# Reading a Mixed Surface: A Nanobody on a GntR-Family Regulator

Some protein surfaces ask for two kinds of chemistry at once. Here, acidic and basic side chains lie beside aromatic and aliphatic ones, so a binder must bury nonpolar surface without stranding charges or hydrogen-bonding groups. The target is a GntR family transcriptional regulator from a Bacillota bacterium, and the binder is a nanobody. Every structure and every binding effect below is a computational prediction; none has been measured.

Target sequence: MDIVLSSKSPLPIYKQIEECIKSDILSRKLKGDEPLPSIRQLASSLKISVITIKNAYEELEKDGFIYSCPGKGFYVCFFTEAQLRLYKKAIVKQTIENQMSYLRPMGISEEEIKDVFKNVK

Starting nanobody sequence: QVQLVESGGGLAKPGGSLRLSCVATGTIISGNIMGWYRQAPGKDRELVAEIVSSKYTSYADSVKGRFTISRDDAKNAVYLQMSDLKSEDTAVYYCNIQLQRRKPSGQPGGDYWGQGTRVTVSS

Predicted structure:
Amino acid sequence: MDIVLSSKSPLPIYKQIEECIKSDILSRKLKGDEPLPSIRQLASSLKISVITIKNAYEELEKDGFIYSCPGKGFYVCFFTEAQLRLYKKAIVKQTIENQMSYLRPMGISEEEIKDVFKNVK
Amino acid sequence: QVQLVESGGGLAKPGGSLRLSCVATGTIISGNIMGWYRQAPGKDRELVAEIVSSKYTSYADSVKGRFTISRDDAKNAVYLQMSDLKSEDTAVYYCNIQLQRRKPSGQPGGDYWGQGTRVTVSS
Repeated sequence: MDIVLSSKSPLPIYKQIEECIKSDILSRKLKGDEPLPSIRQLASSLKISVITIKNAYEELEKDGFIYSCPGKGFYVCFFTEAQLRLYKKAIVKQTIENQMSYLRPMGISEEEIKDVFKNVK
Repeated sequence: QVQLVESGGGLAKPGGSLRLSCVATGTIISGNIMGWYRQAPGKDRELVAEIVSSKYTSYADSVKGRFTISRDDAKNAVYLQMSDLKSEDTAVYYCNIQLQRRKPSGQPGGDYWGQGTRVTVSS
């Protein structure tokens, strides 16, 4: 697991860590029941505060991406392919709906948006 | 030993509202996929809504904009707020948990279901 932090990102550091780990889980680069580094180990490795890593891990646990096992540390949640598709579908839907809520007040029609989607890729 | 107990069903008029509750015992709902399914007379059980967290929800097309799924981890409960009810919403509603296998903690995986709560929407 390699976490790359950017000072150019508008995201807070804990959010960048959260997004890196989430992306690796959704892409299966991190596998179910795989151990994560301890909070202390990751904080030392990235040279950032323990609190920052703790906040990232807590958010990931709240969202169902990782779990803690008392006395053993943190682990990646196990997903079936069907469960993983649920997470991906929900992310796509929320992202699109957020963008639609932004675009509609600008007077951009749904037909114009549909035309753009036909040419994405 | 995992148990899901639904409540909040009953009789409603079209356009009305109901709030279903599901309380889990024998497991912690946090980090597991919870859902509401329904089965109308003579039909197959169908997915209504699913939730893992406030950020990750999914709804059947037939209920979008009318139903809201939510969870309260402190009460170990999941809810279905039903608004603008229609006669087509008449069914037995079932709570479900997709318990994730967690080898390091010894938690077995599996799907668990409640016994259901009846919702009747009558004109």

Residues are numbered sequentially along each chain, not by an antibody scheme. In the starting model, binder Tyr56 in CDR2 hydrogen-bonds to target Lys22 and packs against Asp63, Phe65, Tyr87, Ala90 and Ile91. Binder Ser53 hydrogen-bonds to Asp63, and binder Lys55 forms a salt bridge with the same residue. CDR1 meets Gln83 and Leu86, while CDR3 reaches Asp33, Tyr67, Tyr75 and Phe78. This design is the first template.

## CDR2 between the acidic and aromatic residues

Round 1 has one substitution, threonine 57 to leucine. It is predicted to make the nanobody bind the target far better, and it enters the template. Threonine 57 grazes target Ala90; leucine grazes Leu86 as well. A less polar side chain probably suits these neighbors, though such light contacts hardly explain so large an effect.

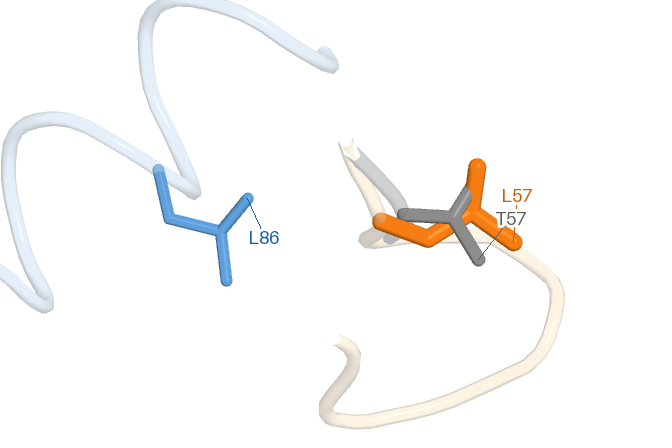
Threonine 57 to leucine near target Leu86, with the old side chain in gray, the new one in orange and the target in blue. In every panel, a dashed line is a polar contact in that particular model; only those that persist from model to model count as bonds in the text.

Round 2 combines valine 52 to histidine, tyrosine 56 to methionine and serine 58 to histidine. With all three applied, predicted contact with the target should weaken greatly, so the template stands. His52 hydrogen-bonds to the backbone of target Gly64, and His58 packs on Leu86. But Met56 loses Lys22, Asp63, Ala90 and Ile91, the pose shifts, and binder Ile33 and Glu50 lose their packing on Leu86. The new polar contacts probably do not repay those losses; the share of each substitution is unknown.

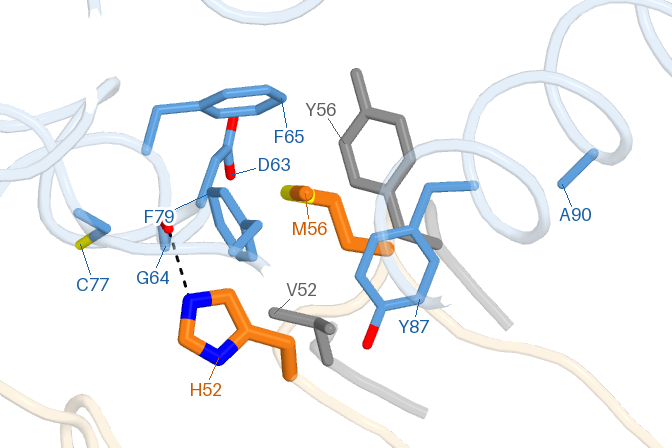
Tyrosine 56 to methionine and valine 52 to histidine, among target residues Asp63, Gly64, Phe65, Cys77, Phe79, Tyr87 and Ala90.

Round 3 joins isoleucine 33 to valine, serine 53 to asparagine, glutamine 100 to glutamate and arginine 102 to leucine. The set probably brings a large loss in affinity, and the template is kept. In the template, these positions touch Gln83 and Leu86, Asp63, Cys77, and Tyr67 respectively. The model cannot place the variant reliably, so its contacts offer no explanation.

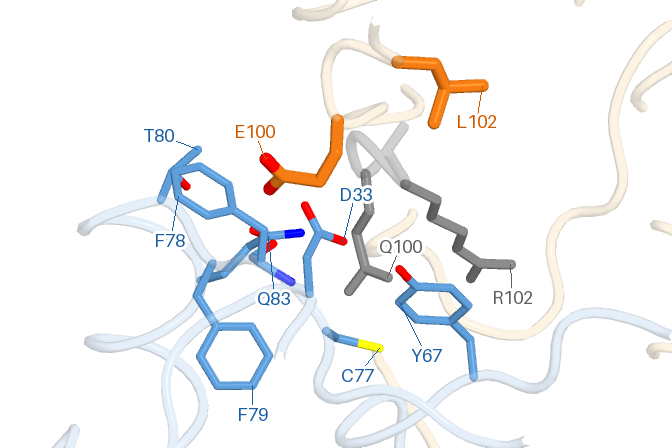
Glutamine 100 to glutamate and arginine 102 to leucine, laid onto the earlier design's pose near target residues Asp33, Tyr67, Cys77, Phe78, Phe79, Thr80 and Gln83.

Round 4 changes serine 53 to phenylalanine. Against the target, this form is predicted to perform far worse than the template, which is retained. Ser53 hydrogen-bonds to Asp63; Phe53 instead packs on Phe79 and Tyr87. The pose shifts, and binder Lys55 loses its salt bridges with Glu18 and Glu59. The added aromatic packing probably cannot offset the lost polar and charged contacts.

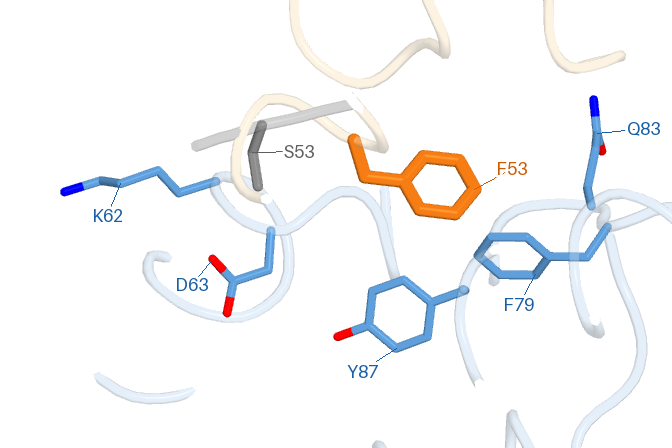
Serine 53 to phenylalanine beside target residues Lys62, Asp63, Phe79, Gln83 and Tyr87.

Round 5 brings isoleucine 33 to tyrosine, tyrosine 56 to valine, leucine 57 to valine and arginine 101 to lysine. Together they are predicted to make the nanobody bind worse, and none is carried forward. Tyr33 adds a contact with Ala82, but Val56 loses Lys22, Asp63, Phe65 and Ile91, and Val57 has no steady contact. Ser53 also loses its hydrogen bond to Asp63. The smaller side chain at 56 may contribute, but the set does not isolate it.

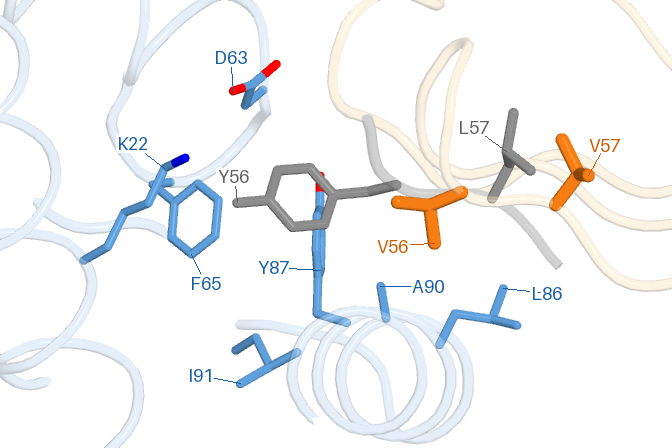
Tyrosine 56 to valine and leucine 57 to valine, near target residues Lys22, Asp63, Phe65, Leu86, Tyr87, Ala90 and Ile91.

Round 6 tests tyrosine 56 to threonine alone. Predicted contact with the target should weaken greatly, and the template is unchanged. Thr56 still packs on Tyr87 and Ala90 and gains Leu86, but gives up Lys22, Asp63, Phe65 and Ile91. Binder Ser53 loses Asp63 too, and Lys55 loses Glu18. Threonine is probably too small to replace the broad aromatic surface of tyrosine.

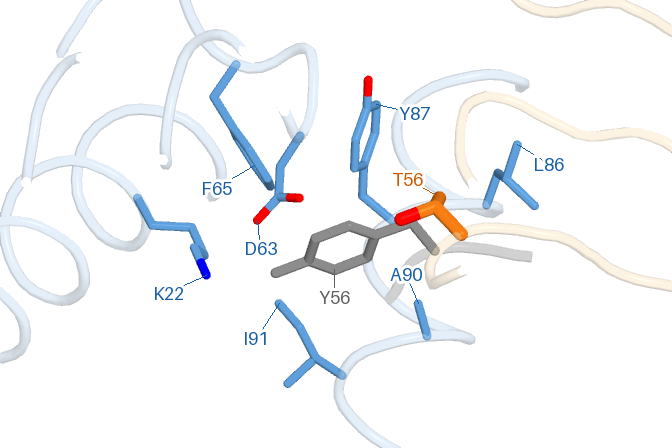
Tyrosine 56 to threonine among target residues Lys22, Asp63, Phe65, Leu86, Tyr87, Ala90 and Ile91.

## Three loops around Gln83 and Tyr67

Round 7 combines isoleucine 33 to leucine, valine 52 to isoleucine and glutamine 100 to serine. The set probably gives a gain in affinity, and all three enter the template. Leu33 keeps Gln83 but exchanges Leu86 for Ala82. Ile52 keeps Tyr87 and adds Asp63, Gln83 and Leu86. Ser100 gives up Cys77, packs on Phe78 and hydrogen-bonds to its backbone. The larger nonpolar side chain at 52 plausibly helps, but the gain belongs to the set.

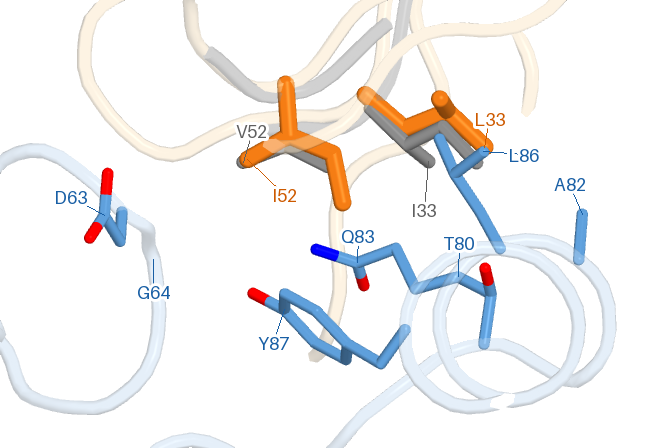
Valine 52 to isoleucine and isoleucine 33 to leucine, near target residues Asp63, Gly64, Thr80, Ala82, Gln83, Leu86 and Tyr87.

Round 8 joins serine 30 to leucine, serine 54 to glutamate, lysine 103 to arginine and proline 104 to tyrosine. Against the target, this form is predicted to perform better than the template, and all four are carried forward. Leu30 packs on Glu61, while Glu54 makes no steady contact. Arg103 packs on Asp33, and its backbone hydrogen-bonds to Tyr67 as well as Asp33. Tyr104 keeps its packing on Asp33 and Tyr75, and its backbone adds Tyr67 to its bond with Lys72. The fuller CDR3 contact may account for the gain, without singling out one substitution.

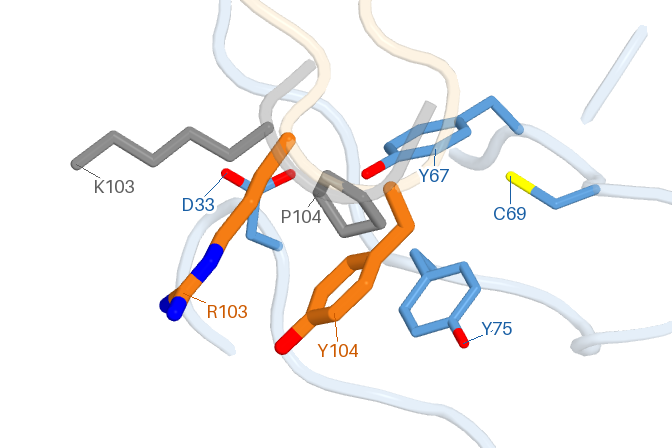
Proline 104 to tyrosine and lysine 103 to arginine, beside target residues Asp33, Tyr67, Cys69 and Tyr75.

Round 9 brings isoleucine 52 to threonine, serine 100 to arginine and tyrosine 104 to proline. They are predicted to make the nanobody bind far worse, so the template stays. Arg100 gains contacts with Gly64, Cys77, Phe79 and Gln83. Thr52, however, keeps only Gln83, now through a hydrogen bond, and the backbones of residues 103 and 104 lose their bonds to Tyr67. Lost nonpolar packing at 52 may outweigh the new polar contacts, but the effects are not separated.

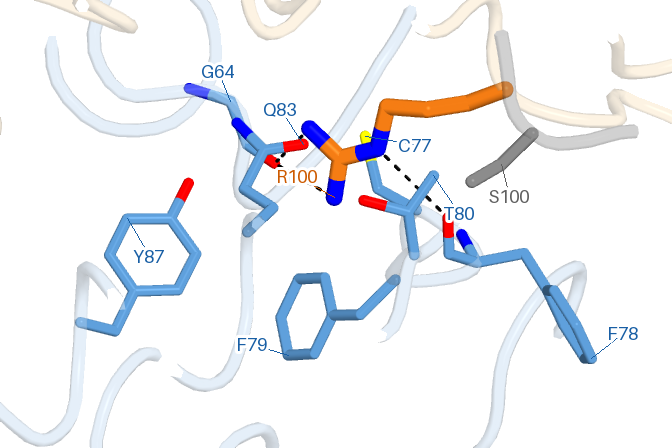
Serine 100 to arginine near target residues Gly64, Cys77, Phe78, Phe79, Thr80, Gln83 and Tyr87.

## The outer positions of CDR2 and the Asp63 contact

Round 10 changes serine 58 to alanine. Predicted contact with the target should persist essentially unchanged, and the substitution is not adopted. Ser58 grazes Leu86 and Lys89; Ala58 grazes only Leu86. The hydroxyl probably contributes little here.

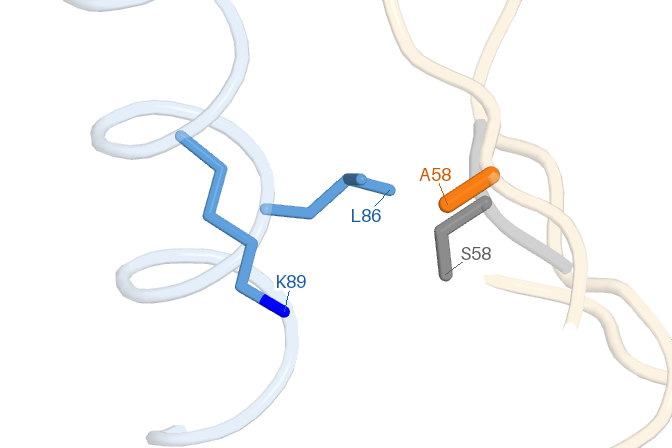
Serine 58 to alanine beside target residues Leu86 and Lys89.

Round 11 combines isoleucine 52 to threonine, tyrosine 56 to leucine and arginine 102 to tyrosine. The set probably brings a large loss in affinity, and the template remains. Before the change, Ile52 packs on Asp63, Gln83, Leu86 and Tyr87, Tyr56 spans Lys22 to Ala90, and Arg102 packs on Tyr67. No dependable pose emerges for the variant, so the cause stays open.

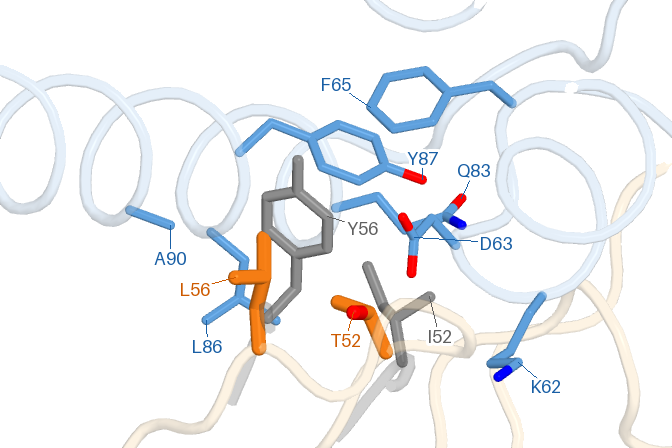
Tyrosine 56 to leucine and isoleucine 52 to threonine, laid onto the earlier design's pose near target residues Lys62, Asp63, Phe65, Gln83, Leu86, Tyr87 and Ala90.

Round 12 changes leucine 57 to proline. Against the target, this form is predicted to perform on a par with the template, which is kept. Pro57 loses the light touch on Leu86, and binder Tyr56 loses its hydrogen bond to Lys22. Since both side chains are nonpolar, low polarity may matter more at 57 than a particular contact.

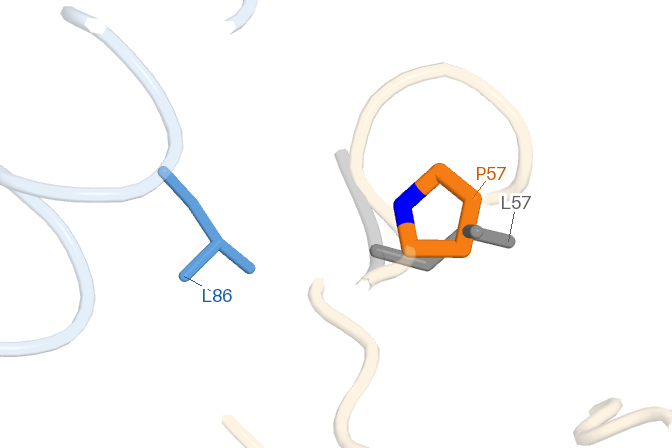
Leucine 57 to proline near target Leu86.

Round 13 joins leucine 30 to arginine, serine 53 to leucine and serine 58 to tyrosine. They are predicted to make the nanobody bind far worse, and none is retained. Arg30 forms a salt bridge with Asp63, and binder Arg101 gains one with Asp33. Yet Leu53 cannot keep serine's hydrogen bond to Asp63, and Lys55 loses Glu18. The new charge pairs probably do not compensate, though the three changes cannot be weighed separately.

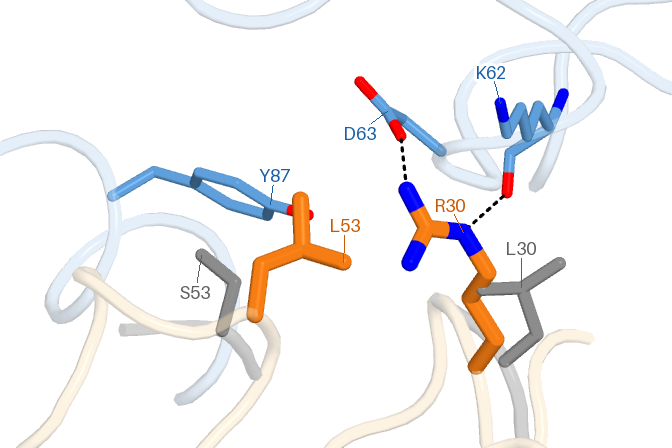
Leucine 30 to arginine and serine 53 to leucine, with the old binder laid onto the new pose near target residues Lys62, Asp63 and Tyr87.

## The far end of CDR3

Round 14 changes tyrosine 104 to phenylalanine. Predicted contact with the target should persist essentially unchanged, and the template keeps tyrosine. Phe104 still packs on Asp33 and Tyr75, and its backbone still bonds to Tyr67 and Lys72. The ring probably matters more than the hydroxyl.

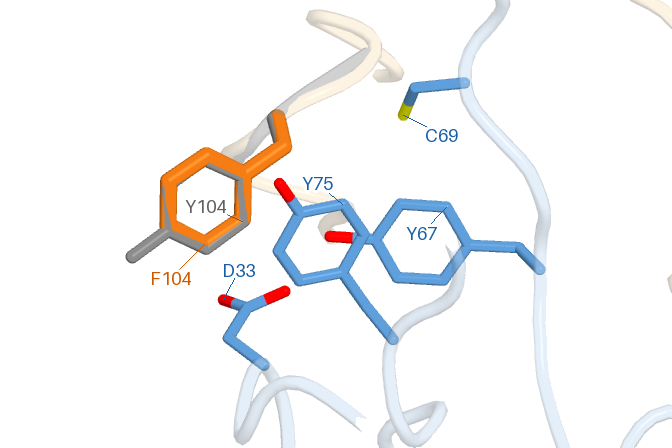
Tyrosine 104 to phenylalanine among target residues Asp33, Tyr67, Cys69 and Tyr75.

Round 15 changes serine 105 to aspartate. There is probably no real difference in affinity, and serine stays. Asp105 keeps the packing on Tyr67 and adds Cys69; that extra contact seems to carry little weight.

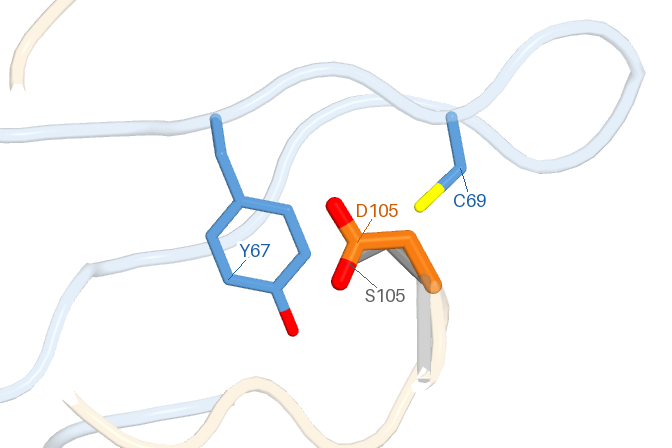
Serine 105 to aspartate beside target residues Tyr67 and Cys69.

## What this target wants from a binder

The template after round 8 is the overall best, predicted to bind far better than the starting design.

Final nanobody sequence: QVQLVESGGGLAKPGGSLRLSCVATGTIILGNLMGWYRQAPGKDRELVAEIISEKYLSYADSVKGRFTISRDDAKNAVYLQMSDLKSEDTAVYYCNIQLSRRRYSGQPGGDYWGQGTRVTVSS

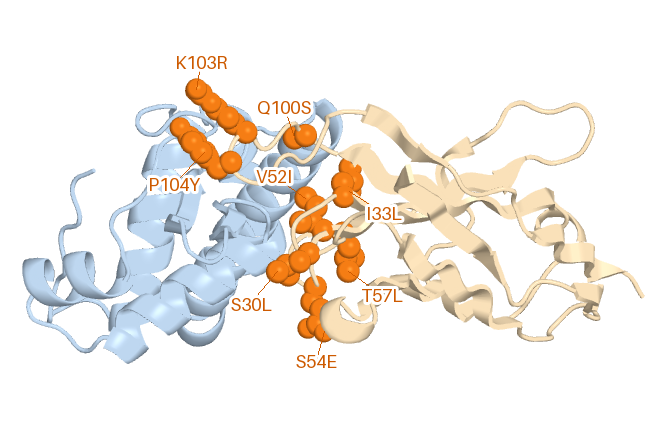
The whole final complex, with the target in pale blue, the binder in pale orange and the side chains that differ from the start as orange spheres.

The predictions favor a CDR2 that combines aromatic, nonpolar and polar contacts. Position 56 wants tyrosine: threonine alone is predicted to be much worse, and methionine, valine and leucine all occur in losing sets. Its bond to Lys22 is not decisive by itself, since round 12 loses it at no predicted cost. Position 53 wants a small polar serine facing Asp63; phenylalanine alone is strongly disfavored, and asparagine and leucine appear only in losing sets.

At 57, leucine is much preferred to threonine, and proline does equally well. Isoleucine at 52 is a reasonable choice beside Leu86 and Tyr87, though it is supported only by combined changes. Position 58 accepts serine or alanine. Lys55 is never varied, but its salt bridges with Glu18, Glu59 and Asp63 argue for keeping a positive charge.

In CDR1, leucine at 30 and 33 belongs to improving sets, without individual proof. In CDR3, serine at 100 does too, while glutamate and arginine there occur only in losing sets. An aromatic residue suits 104, with or without a hydroxyl, and 105 tolerates serine or aspartate. Arg102 packs on Tyr67, but its replacements are never tested alone.

Above all, the predictions caution against trading the contacts of Tyr56 and Ser53 for new ones elsewhere. Added packing, hydrogen bonds or salt bridges do not ensure a better binder when that central network is disturbed.